Client: How can an antibody grip a largely helical surface where leucines and methionines lie among lysines and polar amides? It has to cover the oily parts without leaving polar groups stranded. The target is a UPF0033 domain-containing protein from Gammaproteobacteria.

Target sequence: MSEIPSKIELDARGLSCPMPLLKLKQQLNCMQIGQWIEVKTTDPGSLRDFAAFTAMVGHIIHEQSEQDNEYLFIIEKRV

Starting antibody Fv: VH: EVQLVESGGGLVKPGGSLRLSCAASGFTFEKSSMHWVRQTPEKRLEWVATISADGGSTYFPDSVKGRFTISRDNAKNSLYLQMNSLRAEDTAVYYCARQGYDDDDDVTYGMDVWGQGTTVTVSS VL: DIVMTQTPLSLSVTPGQPASISCKSSQRLDFSSVLSMLNWYLQKPGQSPQLLIYYASTRASGVPDRFSGSGSGTDFTLKISRVEAEDVGVYYCMQDLYIEYTFGGGTKVEIK

Predicted starting complex, target first:
């Protein structure tokens, strides 16, 4: 049985690019390596921005889903 | 109105230790990440340490990792840098700096307030 | 580690004339399609550094509009449209995309 680490929640719905990514970066800088963050957005630009940022820096997106014009990301701080 | 004042610098022999302090006023200290940045005699700026607002996360470049410790006391509006195993290359003016924060947009930006610096000289 | 390279190392400018300072990074600083995580600081003689520009092109509060930043990817420029005596000092770029923040080597601006 894998245990999901405790995670932090960030509500970035209603915000336009680049604000969701700025808030994600700010929150990640307050987290420990191995912690998870759940992020909710509504701007479709977040799909590209989060993927590019996490790949560039070295975090992992564990889940990415879309429901009712909202996007959900589960991201692990790796660096 | 926003002010950062460093202290604790001085002359120390290689291998020695110093503890720097930074007194903050004029802003909500516990909501801001804080940094230490040093300026070498050659006028190069080097980032030295960062601490999150709640003190839970700290970051260092490899050049000082394991030798320097950053801490804060939010009740006293104070930031500290403990420097151990000092080397000649640690000679610099040490600044504390506040992480810029935009309250309206709830985002961070560059280092927006710097102290006047405190001088550390490591010499035999 | 991201290396930040500034050119020129020094610049002598006639008052009222424009000045341009280049900063190049060893890696892309594109944070999003519209932002780069690059800051500019000015250190006037005898003072500590002060923030001029963040996100590559956004002026910090109180910074005159004669200062402008531009660029993306790895190439960034700070321009001063009309240099004044109070603009003398050393200008530094800094990246804050990665937590190991790094500064450029500085560009000294003097009045001739």
């Amino acid at each position: 049985m894998s245990e999901i680490p405790s995670k932090i929640e960030l509500d970035a719905r209603g915000l336009s690019c680049p604000m969701p990514l700025l808030k994600l970066k700010q929150q990640l800088n307050c987290m420990q390596i191995g912690q998870w963050i759940e992020v909710k957005t509504t701007d479709p630009g977040s799909l590209r921005d989060f993927a590019a940022f996490t790949a560039m820096v070295g975090h992992i997106i564990h889940e990415q889903s879309e429901q009712d014009n909202e996007y959900l990301f589960i991201i692990e701080k790796r660096v | 109105e926003v002010q950062l004042v460093e202290s604790g610098g001085g002359l120390v022999k290689p291998g020695g230790s110093l503890r720097l302090s930074c007194a903050a006023s004029g802003f909500t200290f516990e909501k801001s990440s804080m940094h230490w940045v040093r300026q070498t005699p050659e006028k190069r700026l080097e980032w030295v340490a960062t601490i999150s607002a709640d003190g839970g996360s700290t970051y260092f470049p490899d050049s000082v990792k394991g030798r320097f410790t950053i801490s804060r006391d939010n009740a006293k509006n104070s930031l500290y840098l403990q420097m151990n195993s000092l080397r000649a290359e640690d000679t610099a003016v040490y600044y504390c700096a506040r992480q810029g924060y935009d309250d309206d947009d709830d985002v961070t930006y560059g280092m927006d307030v710097w102290g006047q610096g405190t001088t550390v000289t490591v010499s035999s | 580690d991201i290396v930040m390279t500034q050119t020129p190392l020094s610049l002598s400018v006639t008052p009222g004339q424009p000045a341009s300072i280049s900063c190049k990074s060893s890696q892309r600083l594109d944070f999003s399609s519209v932002l780069s995580m690059l800051n500019w600081y000015l250190q006037k003689p005898g003072q500590s550094p002060q923030l001029l520009i963040y996100y590559a092109s956004t002026r910090a509060s109180g910074v005159p509009d004669r200062f402008s930043g531009s660029g993306s990817g790895t190439d960034f420029t700070l321009k001063i449209s009309r240099v004044e005596a109070e603009d003398v000092g050393v200008y530094y770029c800094m990246q804050d995309l990665y937590i190991e923040y790094t500064f450029g080597g500085g560009t000294k601006v003097e009045i001739k």

Consultant: All the structures and binding effects here are predicted by computation, and none is measured. H: and L: mark the binder's heavy and light chains, while target residues have no prefix. Numbering is sequential along each chain and follows no antibody scheme. The starting design is the first running best.

Client: L:Y55, in CDR-L2, rests against L22. Tell me whether L:Y55D leaves predicted binding better or worse than the running best.

Consultant: Worse, so the tyrosine stays. The variant has no reliable modelled pose, but a short, charged aspartate is probably a poor replacement for a ring covering leucine.

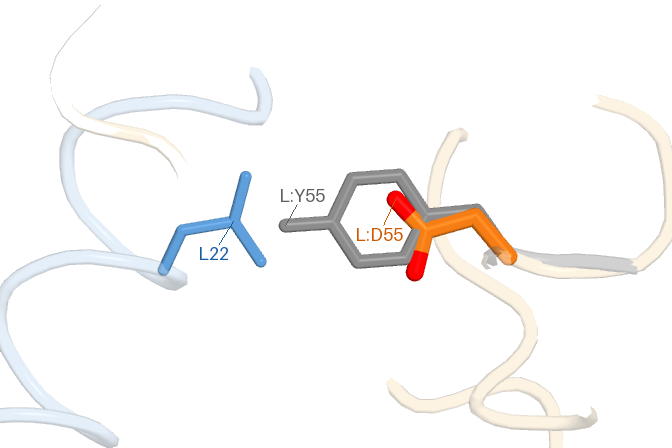
L:Y55D beside L22, laid onto the earlier pose, with the old side chain gray, the new one orange and target residues blue. Dashes in these pictures mark polar contacts in a single prediction; the text goes by what most predictions agree on, which may be fewer bonds.

Client: L:D96, in CDR-L3, makes a backbone hydrogen bond to K25. True or false: with L:D96N, predicted binding falls below the running best.

Consultant: True, it is expected to bind less well. Its placement is uncertain. Asparagine could make the same backbone bond, so the loss may instead reflect removing a negative charge near the lysine.

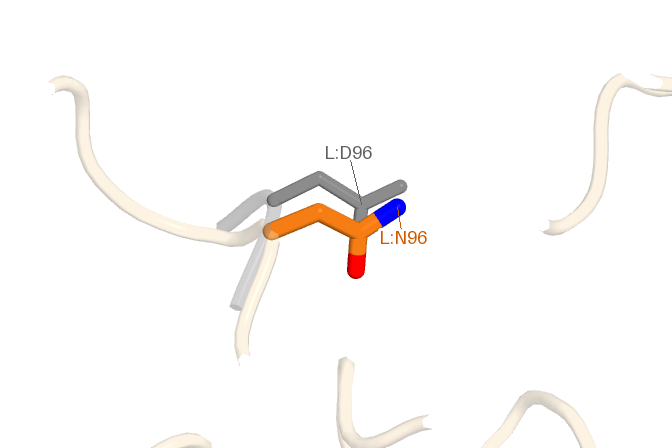
L:D96N, with no target residue near enough to draw.

Client: H:S52 grazes C30, L:F31 in CDR-L1 sits among L21, L22, K25 and F53, and L:D96 bonds to K25. Will H:S52Q/L:F31R/L:D96G let the binder engage more strongly?

Consultant: No, less strongly in the prediction, and no dependable pose emerges. Putting charged arginine into a hydrophobic patch beside a lysine is one plausible cost, though any of the three substitutions could contribute.

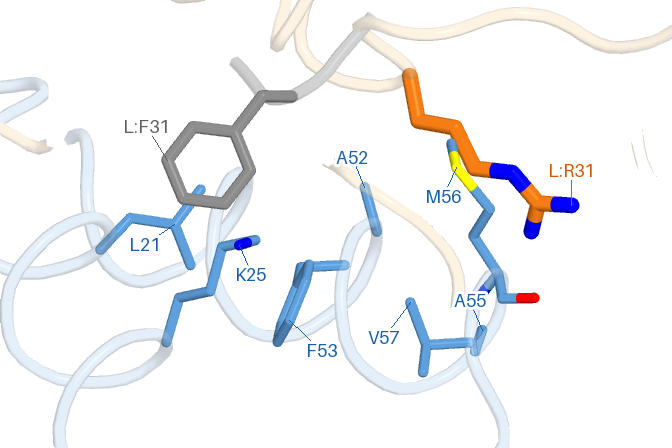
L:F31R laid onto the earlier pose, near L21, K25, F53 and M56.

Client: L:F31L alone replaces that phenylalanine against L21, L22, K25 and F53. Does this variant still hold onto the target as well as before?

Consultant: Yes, and it is predicted to hold far better, becoming the running best. Leucine touches the same residues, so its smaller, branched shape may simply fit them more comfortably. Elsewhere, H:V107 gains contact with Q26 and H:T108 adds a hydrogen bond to it, while L:L97 leaves F53.

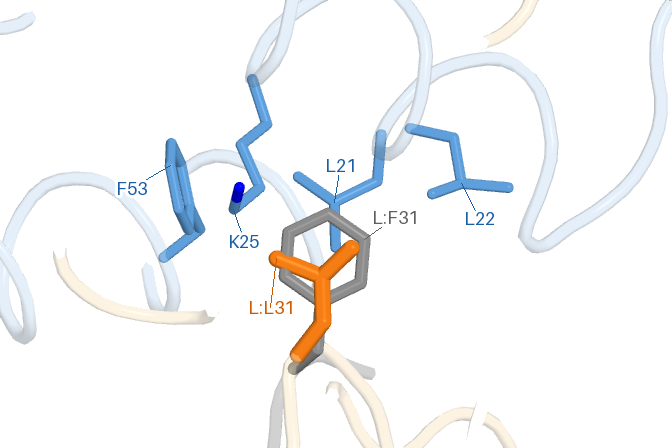
L:F31L among L21, L22, K25 and F53.

Client: H:S33 in CDR-H1 brushes C30, and H:V107 in CDR-H3 lies against L22, K23 and Q26. Classify H:S33W/H:V107T as affinity-enhancing, affinity-reducing or neutral.

Consultant: Strongly affinity-reducing, by prediction. The new contacts are unresolved. Tryptophan may crowd a small space, and threonine puts a hydroxyl where valine offers a methyl group, but this round cannot separate those effects.

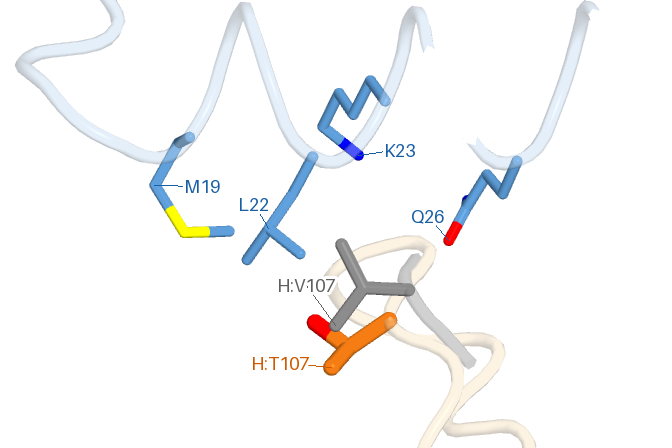
H:V107T laid onto the earlier pose, with M19, L22, K23 and Q26.

Client: The H:G56 backbone bonds to Q32, H:V107 meets L22, K23 and Q26, and H:T108 bonds to Q26 through backbone and side chain. Comment on whether H:G56N/H:V107E/H:T108A favours or disfavours binding.

Consultant: It heavily disfavours predicted binding, leaving no trustworthy pose. Each substitution has a possible cost: asparagine restricts a flexible backbone position, glutamate brings charge against L22, and alanine removes the hydroxyl that partners Q26.

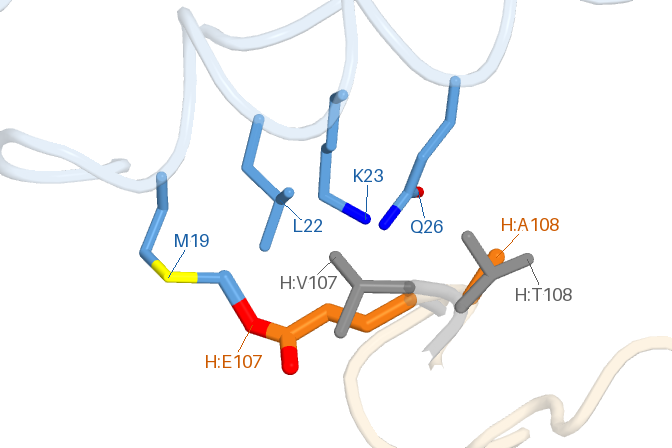
H:V107E/H:T108A with M19, L22, K23 and Q26.

Client: L:L35 in CDR-L1 covers P18 and L22, while L:I99 in CDR-L3 touches N29. Does L:L35F/L:I99Q leave binding better or worse?

Consultant: Far worse, as modelled. Both positions keep their partners, and glutamine adds a hydrogen bond to K77. H:Y59 gains contacts with C30, but H:G56 and H:S57 lose their bonds to Q32 and M31. Perhaps the pair shifts how the binder sits; a new hydrogen bond need not mean a better interface.

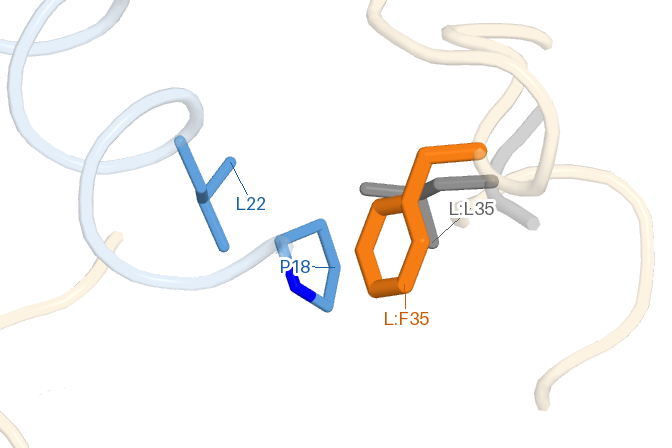
L:L35F beside P18 and L22.

Client: L:Y101, in CDR-L3, has no persistent target contact. True or false: with L:Y101H, the binder no longer binds as well as the running best.

Consultant: False; predicted binding is about equal, and the running best stands. Histidine makes no lasting contact either, which may explain the tolerance, although H:V107 now reaches M19.

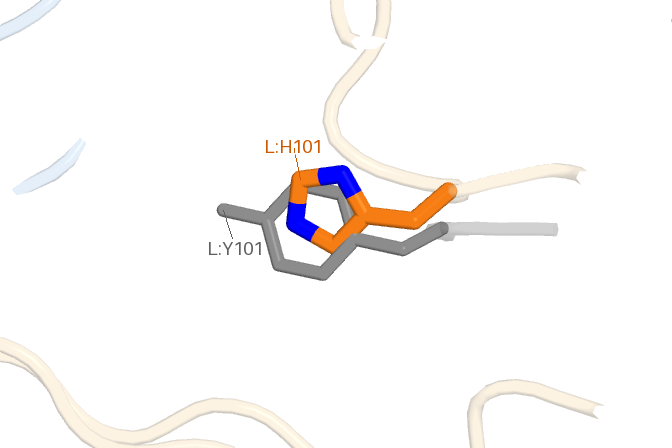
L:Y101H, with no target residue within drawing distance.

Client: Will H:V107L, enlarging the valine against L22, K23 and Q26, let the binder engage more strongly?

Consultant: No, about as strongly in the prediction, so valine stays. Leucine keeps L22 and K23 and trades Q26 for M19, while H:Y59 picks up K77. Either aliphatic side chain seems adequate here.

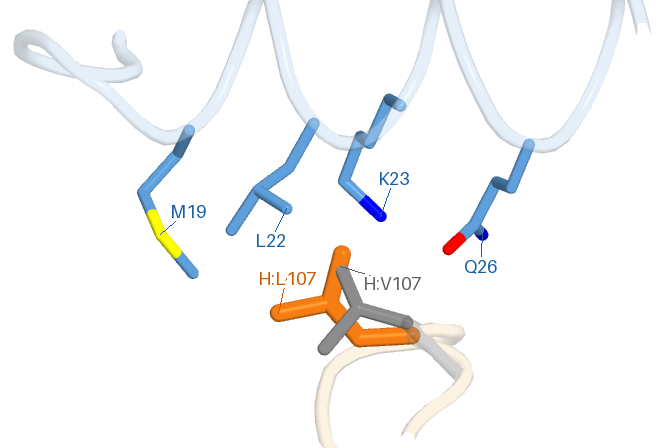
H:V107L with M19, L22, K23 and Q26.

Client: L:D30 skims M56, L:L35 covers P18 and L22, and L:L97 leans on M56. Does the L:D30W/L:L35F/L:L97T variant still hold on as well?

Consultant: No, its predicted hold is far weaker, and its pose is unsettled. Two larger rings may crowd CDR-L1, while threonine offers methionine less hydrophobic surface. Both variants containing L:L35F fare badly, but neither isolates it.

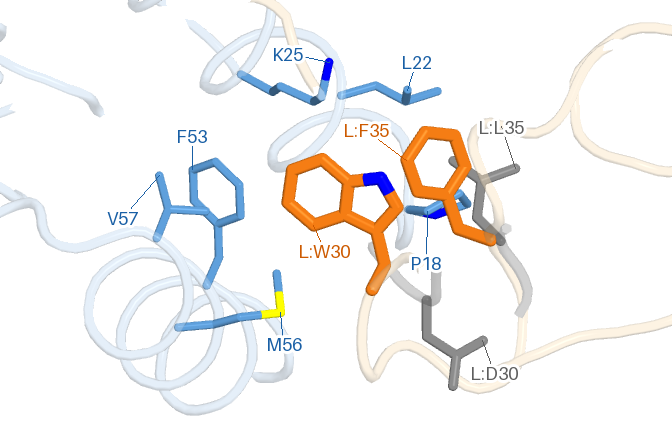
L:D30W/L:L35F laid onto the earlier pose, near P18, L22, F53 and M56.

Client: H:V107 touches L22, K23 and Q26, and L:M37 in CDR-L1 only just reaches L22 and K25. How would you classify H:V107L/L:M37F for affinity?

Consultant: As sharply affinity-reducing in the prediction, with no reliable contacts to inspect. Since H:V107L alone is about neutral, suspicion falls on L:M37F or the combination. A rigid ring may not fit where flexible methionine does.

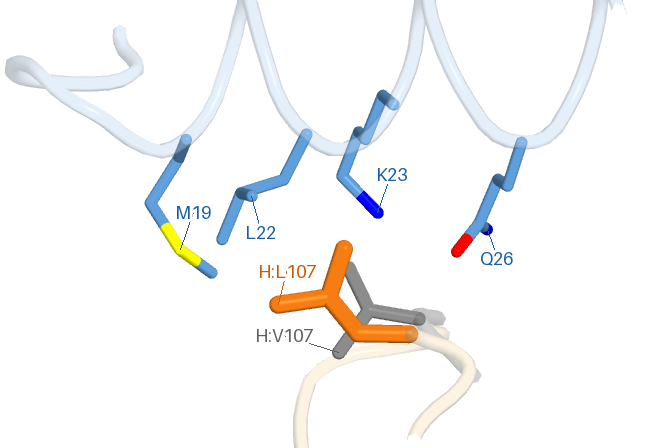
H:V107L near M19, L22, K23 and Q26.

Client: In CDR-H2, H:S57 and H:Y59 hydrogen-bond to the target backbone at M31 and N29, respectively. Does H:S57A/H:Y59H favour or disfavour binding?

Consultant: It favours predicted binding, and both substitutions join L:F31L in the running best. Alanine nestles against C30 and M31, while histidine touches N29 and hydrogen-bonds to K77. These contacts apparently outweigh the lost backbone bonds, though the credit belongs to the pair.

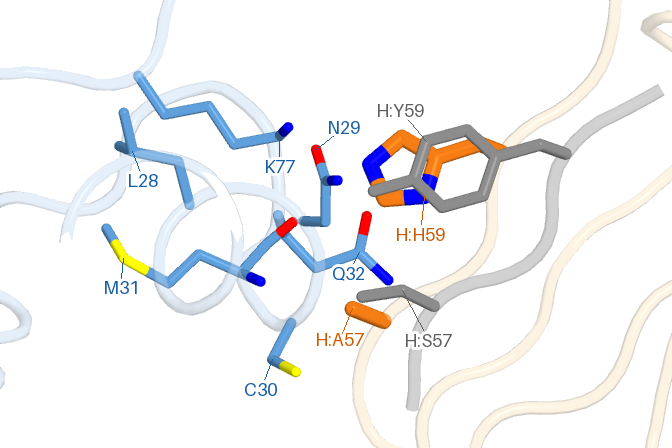
H:S57A/H:Y59H with N29, C30, M31 and K77.

Client: H:T58 has no stable target contact, H:T108 bonds to and rests on Q26, and L:L31 contacts L21, L22, K25 and F53. Tell me whether H:T58L/H:T108S/L:L31Y leaves binding better or worse.

Consultant: Worse, by prediction. H:L58 remains unengaged, and serine keeps the backbone bond to Q26 but lacks the side-chain one. Tyrosine lies against A52, F53 and M56, giving up L21, L22 and K25. Leaving that patch and loosening the hold on Q26 are both plausible causes.

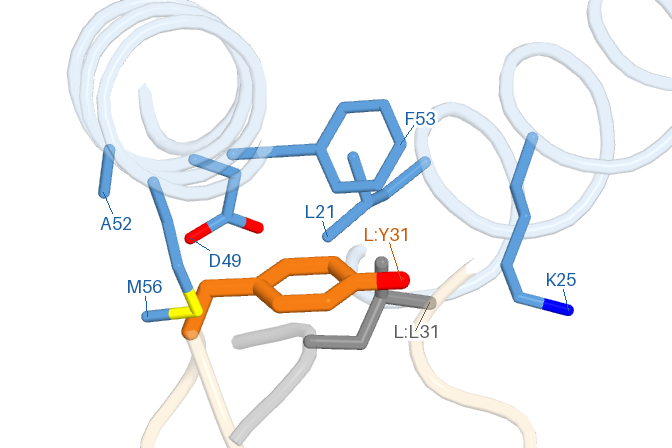
L:L31Y near L21, A52, F53 and M56, with the old binder laid onto the new pose.

Client: In the running best, H:V107 meets L22 and Q26, and L:L35 meets P18 and L22. True or false: H:V107L/L:L35M weakens binding.

Consultant: False; it is expected to bind about as well, and neither substitution is kept. Leucine reaches M19, L22 and K23 as H:D105 loses M19. Methionine preserves the contacts with P18 and L22, suggesting that a flexible hydrophobic chain can stand in there.

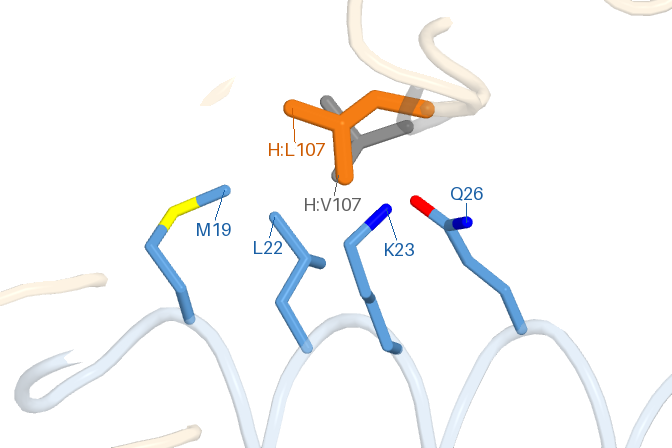
H:V107L alongside M19, L22, K23 and Q26.

Client: H:A53 in CDR-H2 makes no consistent contact, H:H59 touches N29 and bonds to K77, and L:Y101 now bonds to N29. Will H:A53P/H:H59Y/L:Y101H let the binder engage more strongly?

Consultant: Yes, more strongly as computed, and this becomes the running best. Proline meets C30, and the restored tyrosine touches N29 while bonding to both its backbone and K77. L:H101 lacks the N29 bond, H:A57 loses M31, and L:Y98 loses M56. The CDR-H2 gains may outweigh these losses, but no single substitution can take the credit.

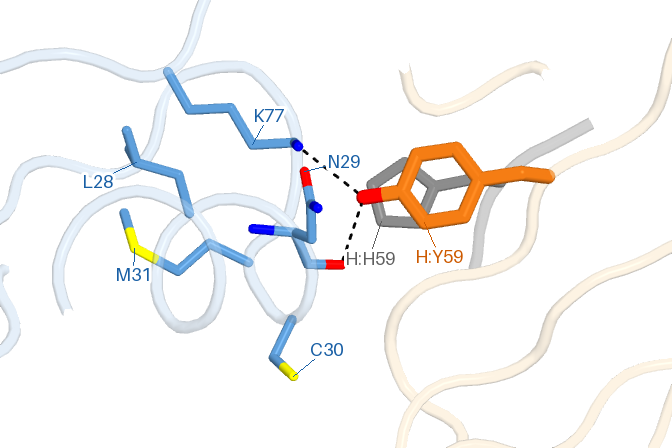
H:H59Y with L28, N29, C30, M31 and K77.

Client: H:T108 still rests on Q26, bonding through backbone and side chain. Does the H:T108L variant hold on as well as before?

Consultant: No, it is predicted to hold less well, so threonine stays. Leucine retains the packing and backbone bond but has no hydroxyl. The missing side-chain bond to Q26 is the likely cost.

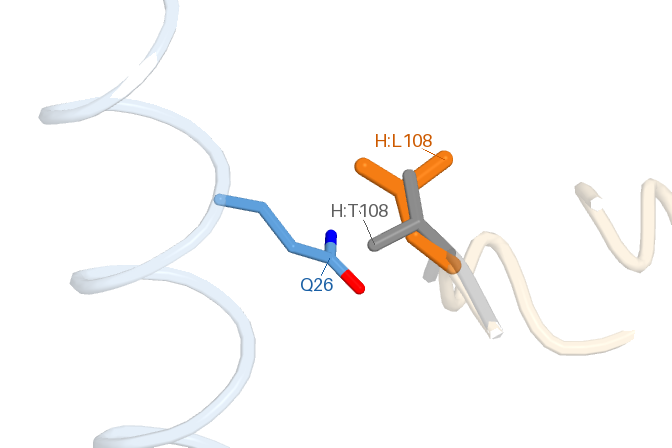
H:T108L beside Q26.

Client: H:Y59 lies against N29 and bonds to its backbone and to K77. Classify H:Y59W as affinity-enhancing, affinity-reducing or neutral.

Consultant: Affinity-reducing, by a large predicted margin. Tryptophan touches N29 and C30 but makes neither hydrogen bond, and H:A57 loses C30. The larger ring probably cannot replace tyrosine's well-placed hydroxyl and may displace its neighbour.

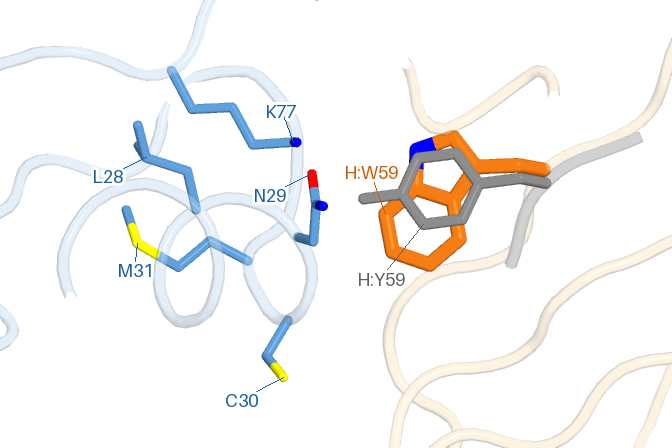
H:Y59W with L28, N29, C30, M31 and K77.

Client: Which design ranks best overall, and what does this target want from a binder?

Consultant: The best carries H:A53P/H:S57A/L:F31L/L:Y101H. It is predicted to bind far better than the start, with a confidently modelled interface.

Its sequence: VH: EVQLVESGGGLVKPGGSLRLSCAASGFTFEKSSMHWVRQTPEKRLEWVATISPDGGATYFPDSVKGRFTISRDNAKNSLYLQMNSLRAEDTAVYYCARQGYDDDDDVTYGMDVWGQGTTVTVSS VL: DIVMTQTPLSLSVTPGQPASISCKSSQRLDLSSVLSMLNWYLQKPGQSPQLLIYYASTRASGVPDRFSGSGSGTDFTLKISRVEAEDVGVYYCMQDLYIEHTFGGGTKVEIK

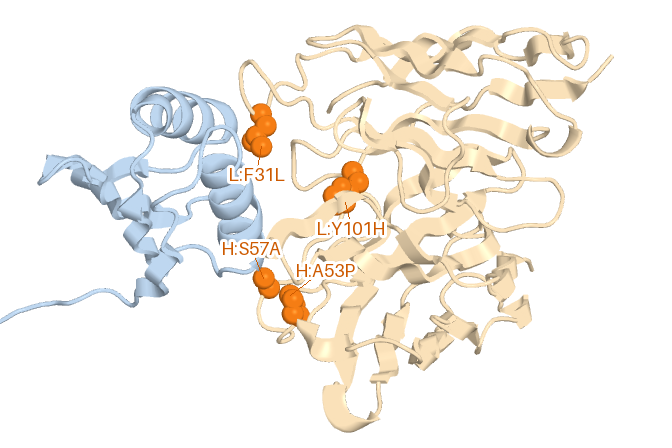
The whole final complex, with the target pale blue, the binder pale orange and side chains that differ from the start as orange spheres.

Consultant: On the hydrophobic side, the predictions favour moderately sized aliphatic residues. The clearest case is leucine at L:31, against L21, L22, K25 and F53. Valine or leucine suits H:107, and leucine or methionine suits L:35, with L:Y55 retained over L22.

On the polar side, they favour threonine at H:108 for Q26, aspartate at L:96 near K25, and tyrosine at H:59 bridging N29 and K77, although histidine there also appears in an improved variant. Compact H:P53 and H:A57 cover C30, with support only from combined substitutions.

They argue against aspartate at L:55, asparagine at L:96, leucine at H:108 and tryptophan at H:59. More tentatively, they discourage charge at L:31 or H:107 and extra aromatic bulk in CDR-L1. The favoured binder covers the oily patch without crowding it and keeps partners for the polar groups around it.